Substitutions in a nanobody against a ubiquitin-like protein

Target, a ubiquitin-like protein from Clupeocephala: MTSQRDLDTVNLRLILVSGKTQDFTFSPNDSATDIARHVFENWPAGWEEESVSSPSILRLIFQGRFLHGNVTLGALKLPPGRTTVMHLVARETLPEPNSHGQRNREKTTESSCCLLL

Starting nanobody, numbered sequentially along the chain: QVQLVESGGGLVQAGDSLTLSCAASGRTISTYIMGWFRQHPGKEREFVASISATRGVTYYADSVKGRFTISRDDVKNMVYLQMNSLKPEDTAVYYCAALQYTTRYYSASSYDYWGQGTQVTVSS

Predicted structure:
């Protein structure tokens, strides 16, 4: 039997609009809301310029689509033990206007009005 | 590269309080989830409490909720476990541990760094 990590884990690489990345290990039961809350509560080193004021403005994008907050990783049928890439972005509600790269509109898809991280 | 050293264990009576300390060195713990685990004789280590890195959000095992309080001081690079209303069932070796980048704060196998442990013995 492999470790419980291989059986009960989902590896995600989260990518910010800035291009910064961080790998995380989650469980299939973690929802998009749980992931956003975790990252907010445990903001990675080096991401200080991308800080947000609330977990509720963080959204995940997978395969070009926003995940609804209640969607679990298990519902996405991701293979265990393989790293899945998702983008982490802020919603349209703007954070404090400091010089964190201003509003960049270089994304190929604009199906939402969220402010990108 | 993070070294953890627990202290504050000892022999106490049921109903007493005790504070455990965990001194971290080598690196600041400010970006780590910090946890306490305990190991009863002959058993695997079990989750006791954890505290998140940025927001200080705490989680507790059901068996200690309401009696134990985890806290951290990132300036001093310290983690604490305040244990109140101690019971003989709390007798164990208590370990401090550090974790990053996972929601699995309850799983001992997820933690990268561990202290050597401190014994807490609660007599009836």
């Amino acid at each position: 039997m492999t470790s419980q990590r291989d059986l009960d884990t989902v590896n995600l690489r989260l990518i910010l609009v800035s291009g910064k990345t961080q790998d995380f290990t989650f469980s299939p039961n973690d929802s998009a809301t749980d992931i956003a809350r975790h990252v907010f509560e445990n903001w990675p080193a080096g991401w200080e310029e991308e800080s947000v004021s609330s977990p509720s403005i963080l959204r995940l994008i997978f395969q070009g689509r926003f995940l609804h907050g209640n969607v679990t990783l298990g519902a996405l049928k991701l293979p265990p033990g393989r790293t899945t890439v998702m983008h982490l972005v802020a919603r349209e509600t703007l954070p404090e206007p400091n010089s964190h790269g201003q509003r960049n509109r270089e994304k190929t898809t604009e199906s939402s009005c969220c402010l990108l991280l | 590269q993070v070294q953890l050293v627990e202290s504050g264990g000892g022999l106490v009576q049921a109903g007493d309080s005790l504070t455990l300390s965990c001194a971290a060195s080598g690196r600041t713990i400010s970006t780590y989830i910090m946890g306490w685990f305990r190991q009863h004789p002959g058993k695997e280590r079990e989750f006791v409490a954890s505290i998140s890195a940025t927001r200080g959000v705490t989680y507790y095992a059901d068996s200690v909720k309401g009696r134990f309080t985890i806290s951290r001081d990132d300036v001093k690079n310290m983690v604490y476990l305040q244990m109140n209303s101690l019971k003989p069932e709390d007798t164990a070796v208590y370990y401090c541990a550090a974790l990053q980048y996972t929601t699995r704060y309850y799983s001992a196998s997820s933690y990268d760094y561990w202290g050597q442990g401190t014994q807490v013995t609660v007599s009836s």

All structures and outcomes here are computed predictions, untested by experiment.

Is Thr103Met, in the binder's CDR3 loop, predicted to weaken or strengthen association with the target?

Result: It weakens it greatly. Thr103 hydrogen-bonds to target Asp30, rests against Phe26 and His38, and pairs backbones with Thr25. Methionine is longer and lacks the hydroxyl, which may explain why no reliable complex emerges. The starting design remains the parent, meaning the best so far.

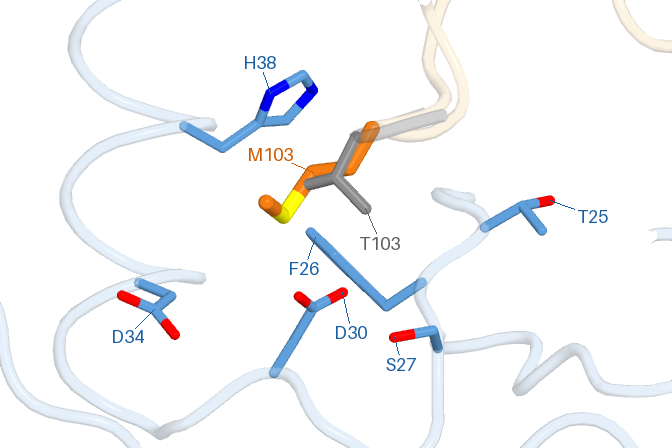
Thr103Met near target Phe26, Asp30 and His38, with the old side chain gray, the new one orange and target residues blue. Each close-up shows one of several predicted models, with close polar atoms joined by dashes; the text counts only contacts that most of the models share.

Is the CDR3 mutant Ser107Arg a better predicted binder, a worse one, or a tie?

Result: Better. Serine makes no lasting contact, whereas the long, positive arginine forms a salt bridge with target Asp8, the likely source of the gain. This mutant becomes the parent.

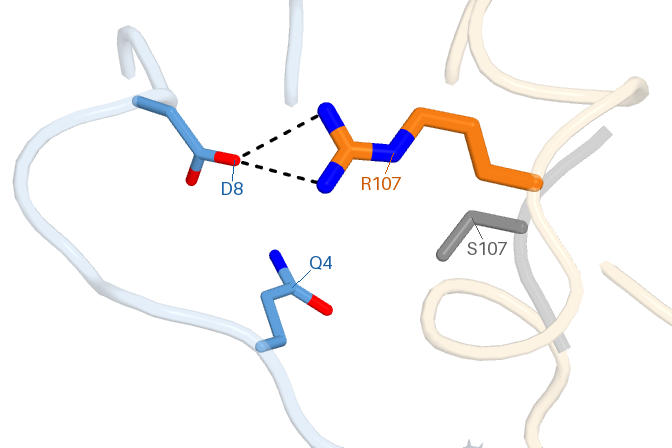
Ser107Arg with target Gln4 and Asp8.

What does Thr102Ile, in CDR3, do to predicted affinity?

Result: It reduces it sharply. Thr102 lies against target Thr25 and hydrogen-bonds to its backbone, while its own backbone bonds to His38. The mutant has no dependable placement, suggesting that this site needs a hydroxyl, a small side chain, or both.

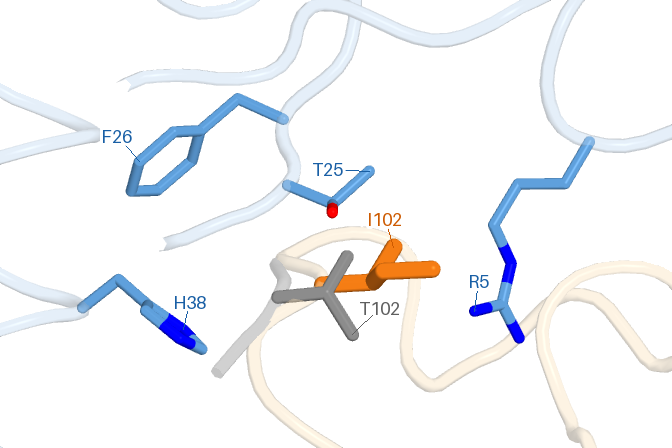
Thr102Ile with target Thr25, Phe26 and His38.

Is modelled binding tighter or looser after Thr103Val?

Result: Much looser. Valine nearly matches threonine in shape but has a methyl in place of the hydroxyl. The model cannot settle on a complex, which points to the hydrogen bond with target Asp30 as important.

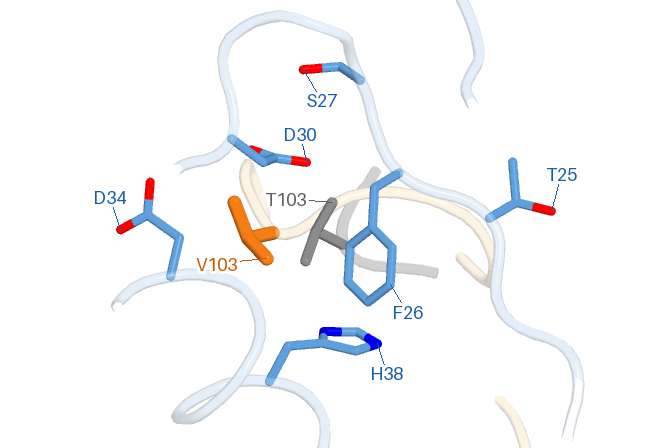
Thr103Val with target Phe26, Asp30 and His38.

Would passing over Thr54Ile, in CDR2, mean missing a better predicted binder?

Result: No, expected binding declines. Thr54 hydrogen-bonds to the backbone of target Glu41 and Trp43. Isoleucine only grazes this stretch, and binder Ser52 and Arg55 lose contacts too. Exposed backbone groups probably favor a polar partner here.

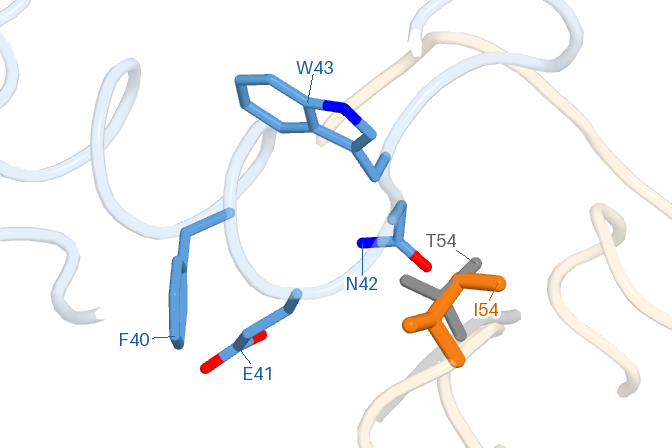
Thr54Ile with target Glu41, Asn42 and Trp43.

Does Thr103Glu strengthen or weaken the predicted association?

Result: It weakens it greatly. Threonine's bond to target Asp30 and its packing against Phe26 give way to glancing contacts, and binder Thr102 loses its bond to His38. Glutamate is probably too long, and its negative charge should repel Asp30.

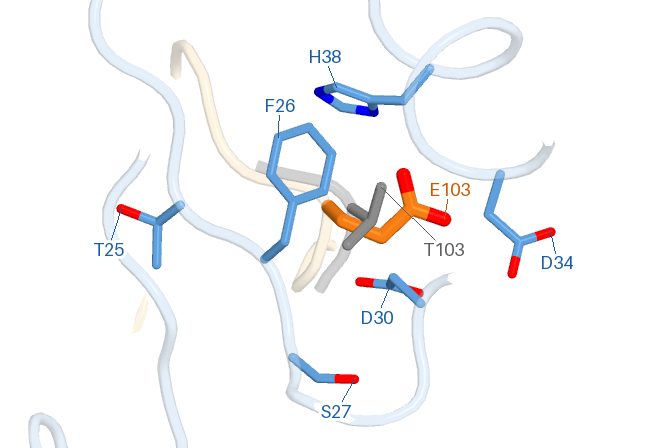
Thr103Glu with target Phe26, Asp30 and His38.

How should the CDR3 mutant Ser109Thr be tagged for predicted binding: better, worse or tie?

Result: Tie. Serine only brushes target Met1, and threonine makes no persistent contact, so little seems to be at stake. The parent stays.

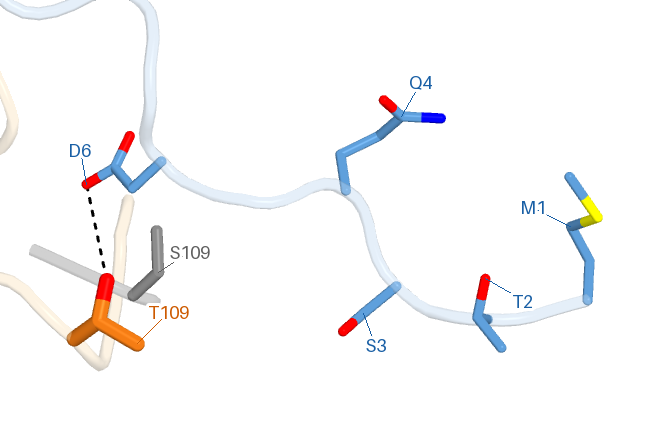
Ser109Thr with target Met1, Thr2 and Ser3.

What do Thr102Ser and Ser110Ala, both in CDR3, together do to computed affinity?

Result: They raise it. Ser102 retains a hydroxyl and threonine's contacts with target Thr25 and His38, while position 110 has no stable contact before or after. Nearby, binder Thr103 regains backbone pairing with Thr25, Arg104 meets Phe26, and Ser109 bonds to Arg5, although Ser52 and Arg55 give up some contacts.

CDR3 may sit more comfortably, but neither substitution can be credited alone. Both enter the parent.

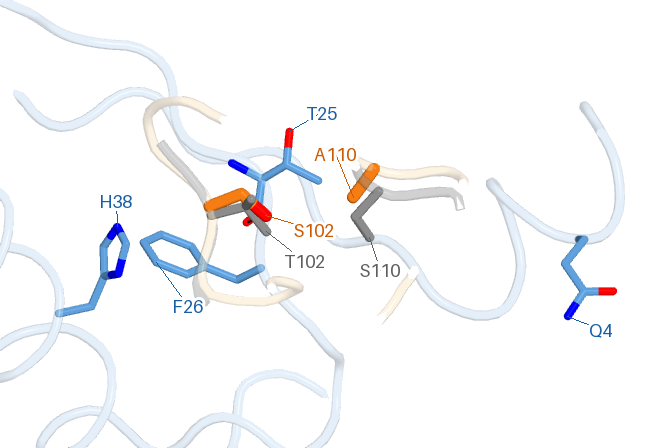
Thr102Ser and Ser110Ala with target Gln4, Thr25, Phe26 and His38.

Should we expect tighter or looser binding after Ser52Lys with Arg55Glu, in CDR2?

Result: Far looser. In the parent, Ser52 lightly touches target Glu41 and Asn42, while Arg55 lies against Phe40 and Glu41. The mutant yields no trustworthy complex. Lysine may crowd the site, or glutamate may repel Glu41; the pair cannot tell us which.

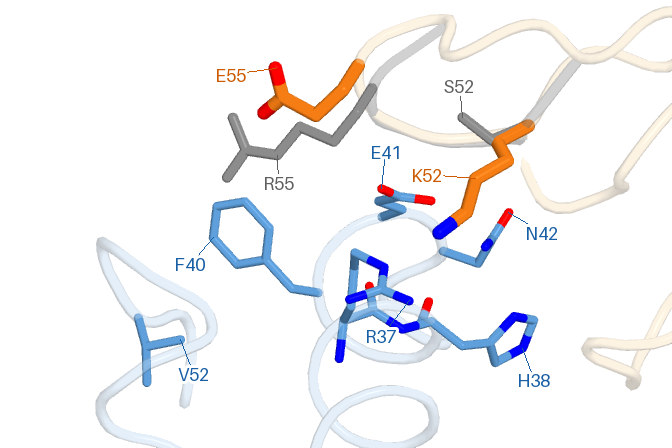
Ser52Lys and Arg55Glu laid onto the parent's pose, with target Phe40, Glu41 and Asn42.

If Ser109Ile were left out, would a better predicted binder be lost?

Result: No, it is expected to bind about the same. The backbone bond from position 109 to target Arg5 disappears, while binder Ser52 regains contact with Glu41. Like threonine, isoleucine finds no lasting partner, and the parent is unchanged.

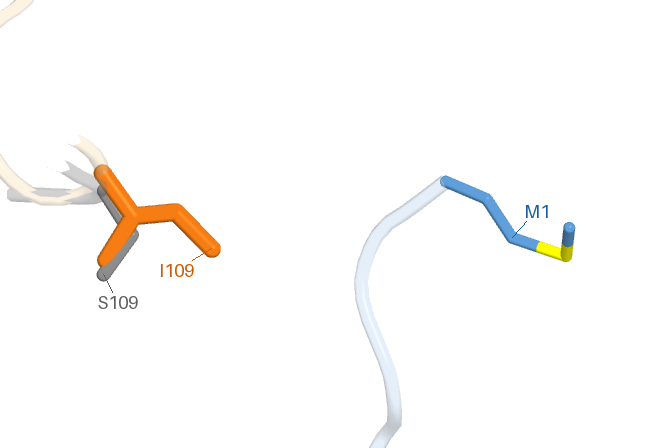
Ser109Ile with target Met1.

Does Arg104Leu, in CDR3, weaken or strengthen the modelled association?

Result: It strengthens it. Arginine hydrogen-bonds to target Thr9 and the backbone of Asp8, and touches Phe26. Leucine instead nestles against Thr9 and Ser27. Elsewhere, binder Arg55 gains a bond to the backbone of target Phe40, and Ser109 loses its bond to Arg5.

Compact nonpolar packing seems worth more here than hydrogen bonds from a flexible, charged side chain. Leu104 joins the parent.

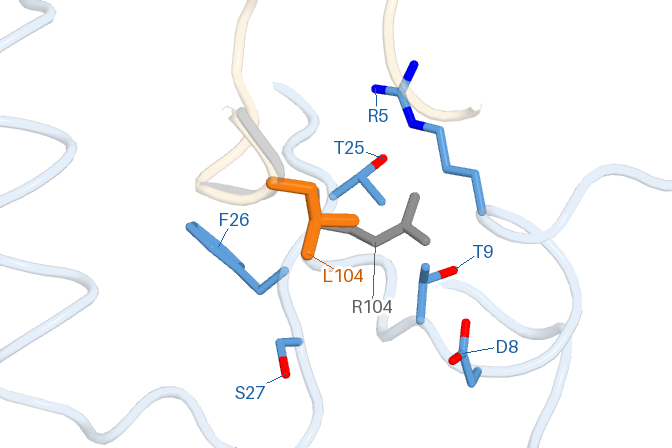
Arg104Leu with target Asp8, Thr9, Phe26 and Ser27.

Is Arg55Phe in CDR2, combined with Tyr101Met in CDR3, predicted to be better, worse or tied?

Result: Much worse. Phe55 still touches target Phe40 and Glu41 but loses the hydrogen bonds to their backbone. Binder Val57 and Tyr59 also let go of Glu41, though Thr54 and Leu104 gain some packing. Met101 preserves tyrosine's contacts with target Gln22, Phe24, Thr25 and Pro44. The losses cast suspicion on Arg55Phe, but neither substitution is tested alone.

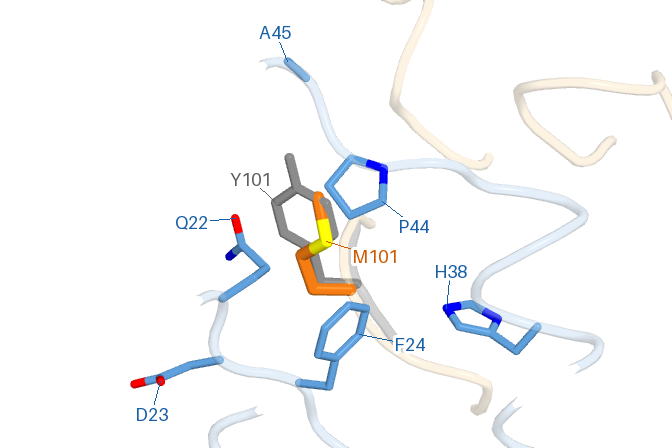
Tyr101Met with target Gln22, Phe24 and Pro44.

What happens to predicted affinity with Ser52Asp and the CDR3 substitution Leu99Pro?

Result: It falls steeply. Ser52 sits against target Glu41, Leu99 has no regular target contact, and the mutant cannot be placed with confidence. Aspartate could repel Glu41, and proline could distort the base of CDR3, so either may contribute.

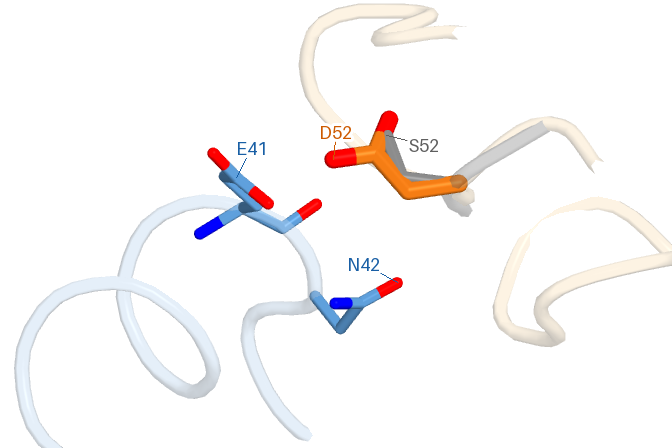
Ser52Asp laid onto the parent's pose, with target Glu41 and Asn42.

Is computed binding tighter or looser after Tyr101Glu?

Result: Much looser. Glutamate keeps the backbone pairing with target Thr25, still touches Phe24 and adds a hydrogen bond to Gln22, but loses Pro44. Binder Thr31 also leaves target Ala45, and Ser102 loses its bond to His38. The nonpolar surface of Phe24 and Pro44 probably suits tyrosine's ring far better than a charge.

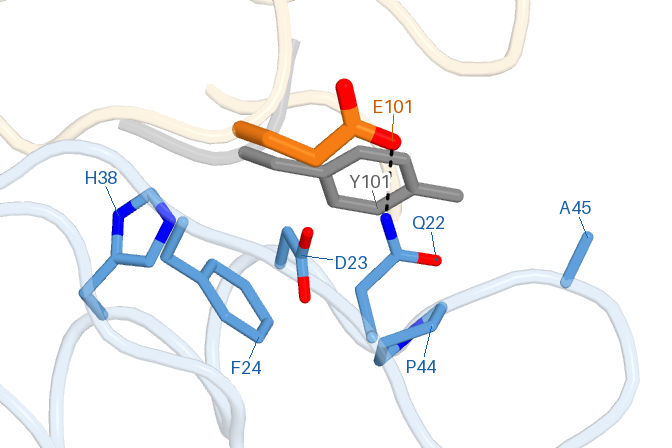
Tyr101Glu with target Gln22, Phe24 and Pro44.

Would skipping Leu104Ala cost us a better predicted binder?

Result: No, modelled binding drops sharply. Leucine's packing against target Thr9 and Ser27 vanishes, and alanine replaces none of it. Being nonpolar is apparently not enough: the side chain must also reach the target, as both arginine and leucine do.

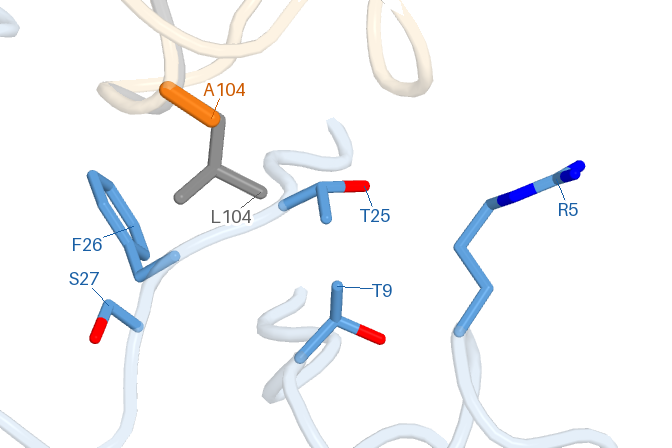
Leu104Ala with target Thr9 and Ser27.

Are Thr54Val and Ser102Leu together expected to weaken or strengthen association?

Result: They weaken it greatly. Both remove hydroxyls that bond to the target backbone, Thr54 at Trp43 and Ser102 at Thr25, and no credible complex is found. This agrees with the isoleucine mutants at both positions, though the blame cannot be divided.

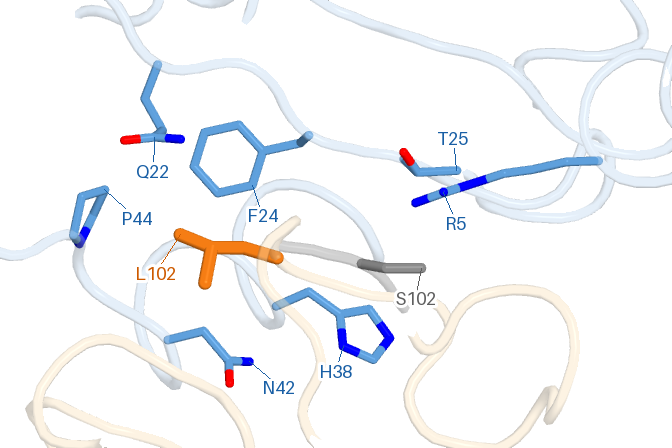
Ser102Leu with target Phe24, Thr25 and His38.

Which tag fits the predicted binding of Thr54Asn: better, worse or tie?

Result: Tie. Asparagine keeps the hydrogen bonds to the backbone of target Glu41 and Trp43, while its packing shifts from Asn42 and Trp43 to Glu41. Binder Arg55 loses its bonds to Phe40 and Glu41 without an evident net cost. A small polar side chain seems sufficient at position 54, and the parent keeps threonine.

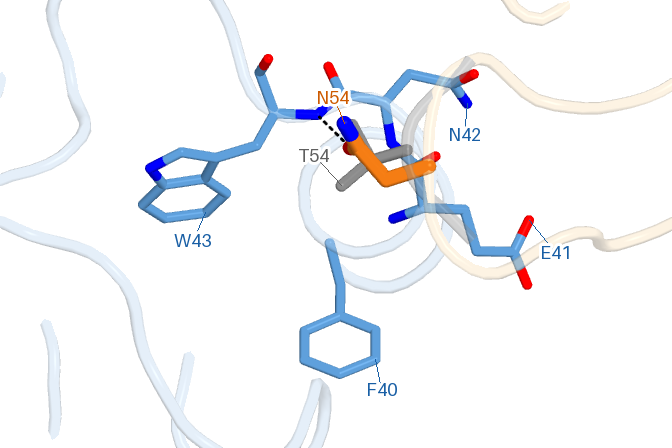
Thr54Asn with target Glu41, Asn42 and Trp43.

What does Ser52Asp alone do to predicted affinity?

Result: It reduces it. Where serine rests against target Glu41, aspartate brings a like charge close. It gains a hydrogen bond and packing with Asn42, but binder Tyr59 loses its bond to Glu41 and Arg55 its bond to Phe40. Repulsion is the likely cause. The decline is milder than with Leu99Pro included, suggesting that proline does additional harm.

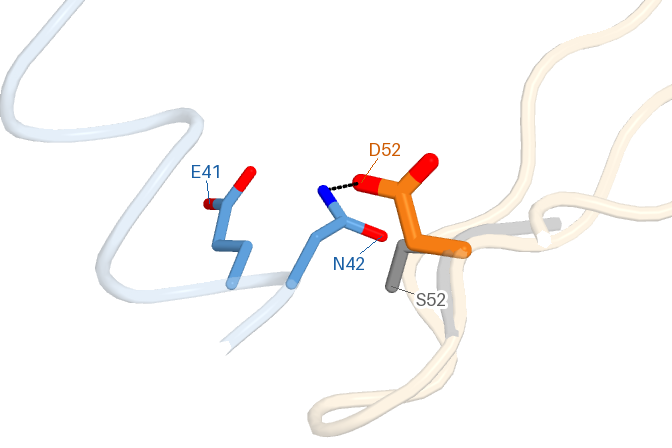
Ser52Asp with target Glu41 and Asn42.

The best design overall carries Thr102Ser, Arg104Leu, Ser107Arg and Ser110Ala. It has a confidently modelled interface and is predicted to bind far better than the starting nanobody.

Its sequence: QVQLVESGGGLVQAGDSLTLSCAASGRTISTYIMGWFRQHPGKEREFVASISATRGVTYYADSVKGRFTISRDDVKNMVYLQMNSLKPEDTAVYYCAALQYSTLYYRASAYDYWGQGTQVTVSS

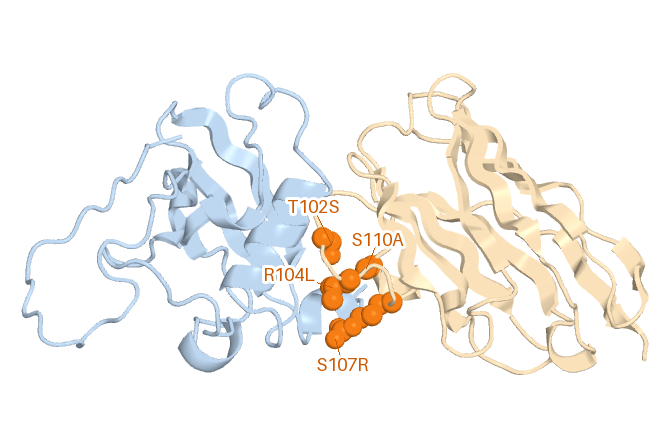
The final complex, with the target pale blue, the binder pale orange and the side chains that differ from the start as orange spheres.

Along the target strand from Gln22 to Phe26 and its surroundings, the predictions favor a closely fitted CDR3. Binder position 101 suits a large, uncharged side chain such as tyrosine over target Phe24 and Pro44. Position 102 suits a small hydroxyl residue that bonds to the Thr25 backbone, 103 a threonine facing Asp30, and 104 a leucine that reaches Thr9 and Ser27. Arginine at 107 helps when introduced, although its salt bridge with target Asp8 is not among the final design's steady contacts. Position 109 tolerates the changes tried.

Around target Phe40 to Trp43, the predictions favor a CDR2 with serine at 52, threonine or asparagine at 54, and Arg55 and Tyr59 retained beside Glu41. They argue against negative charge at binder positions 52, 101 and 103, nonpolar replacements at 54, 102 and 103, and a side chain at 104 too short to reach the target.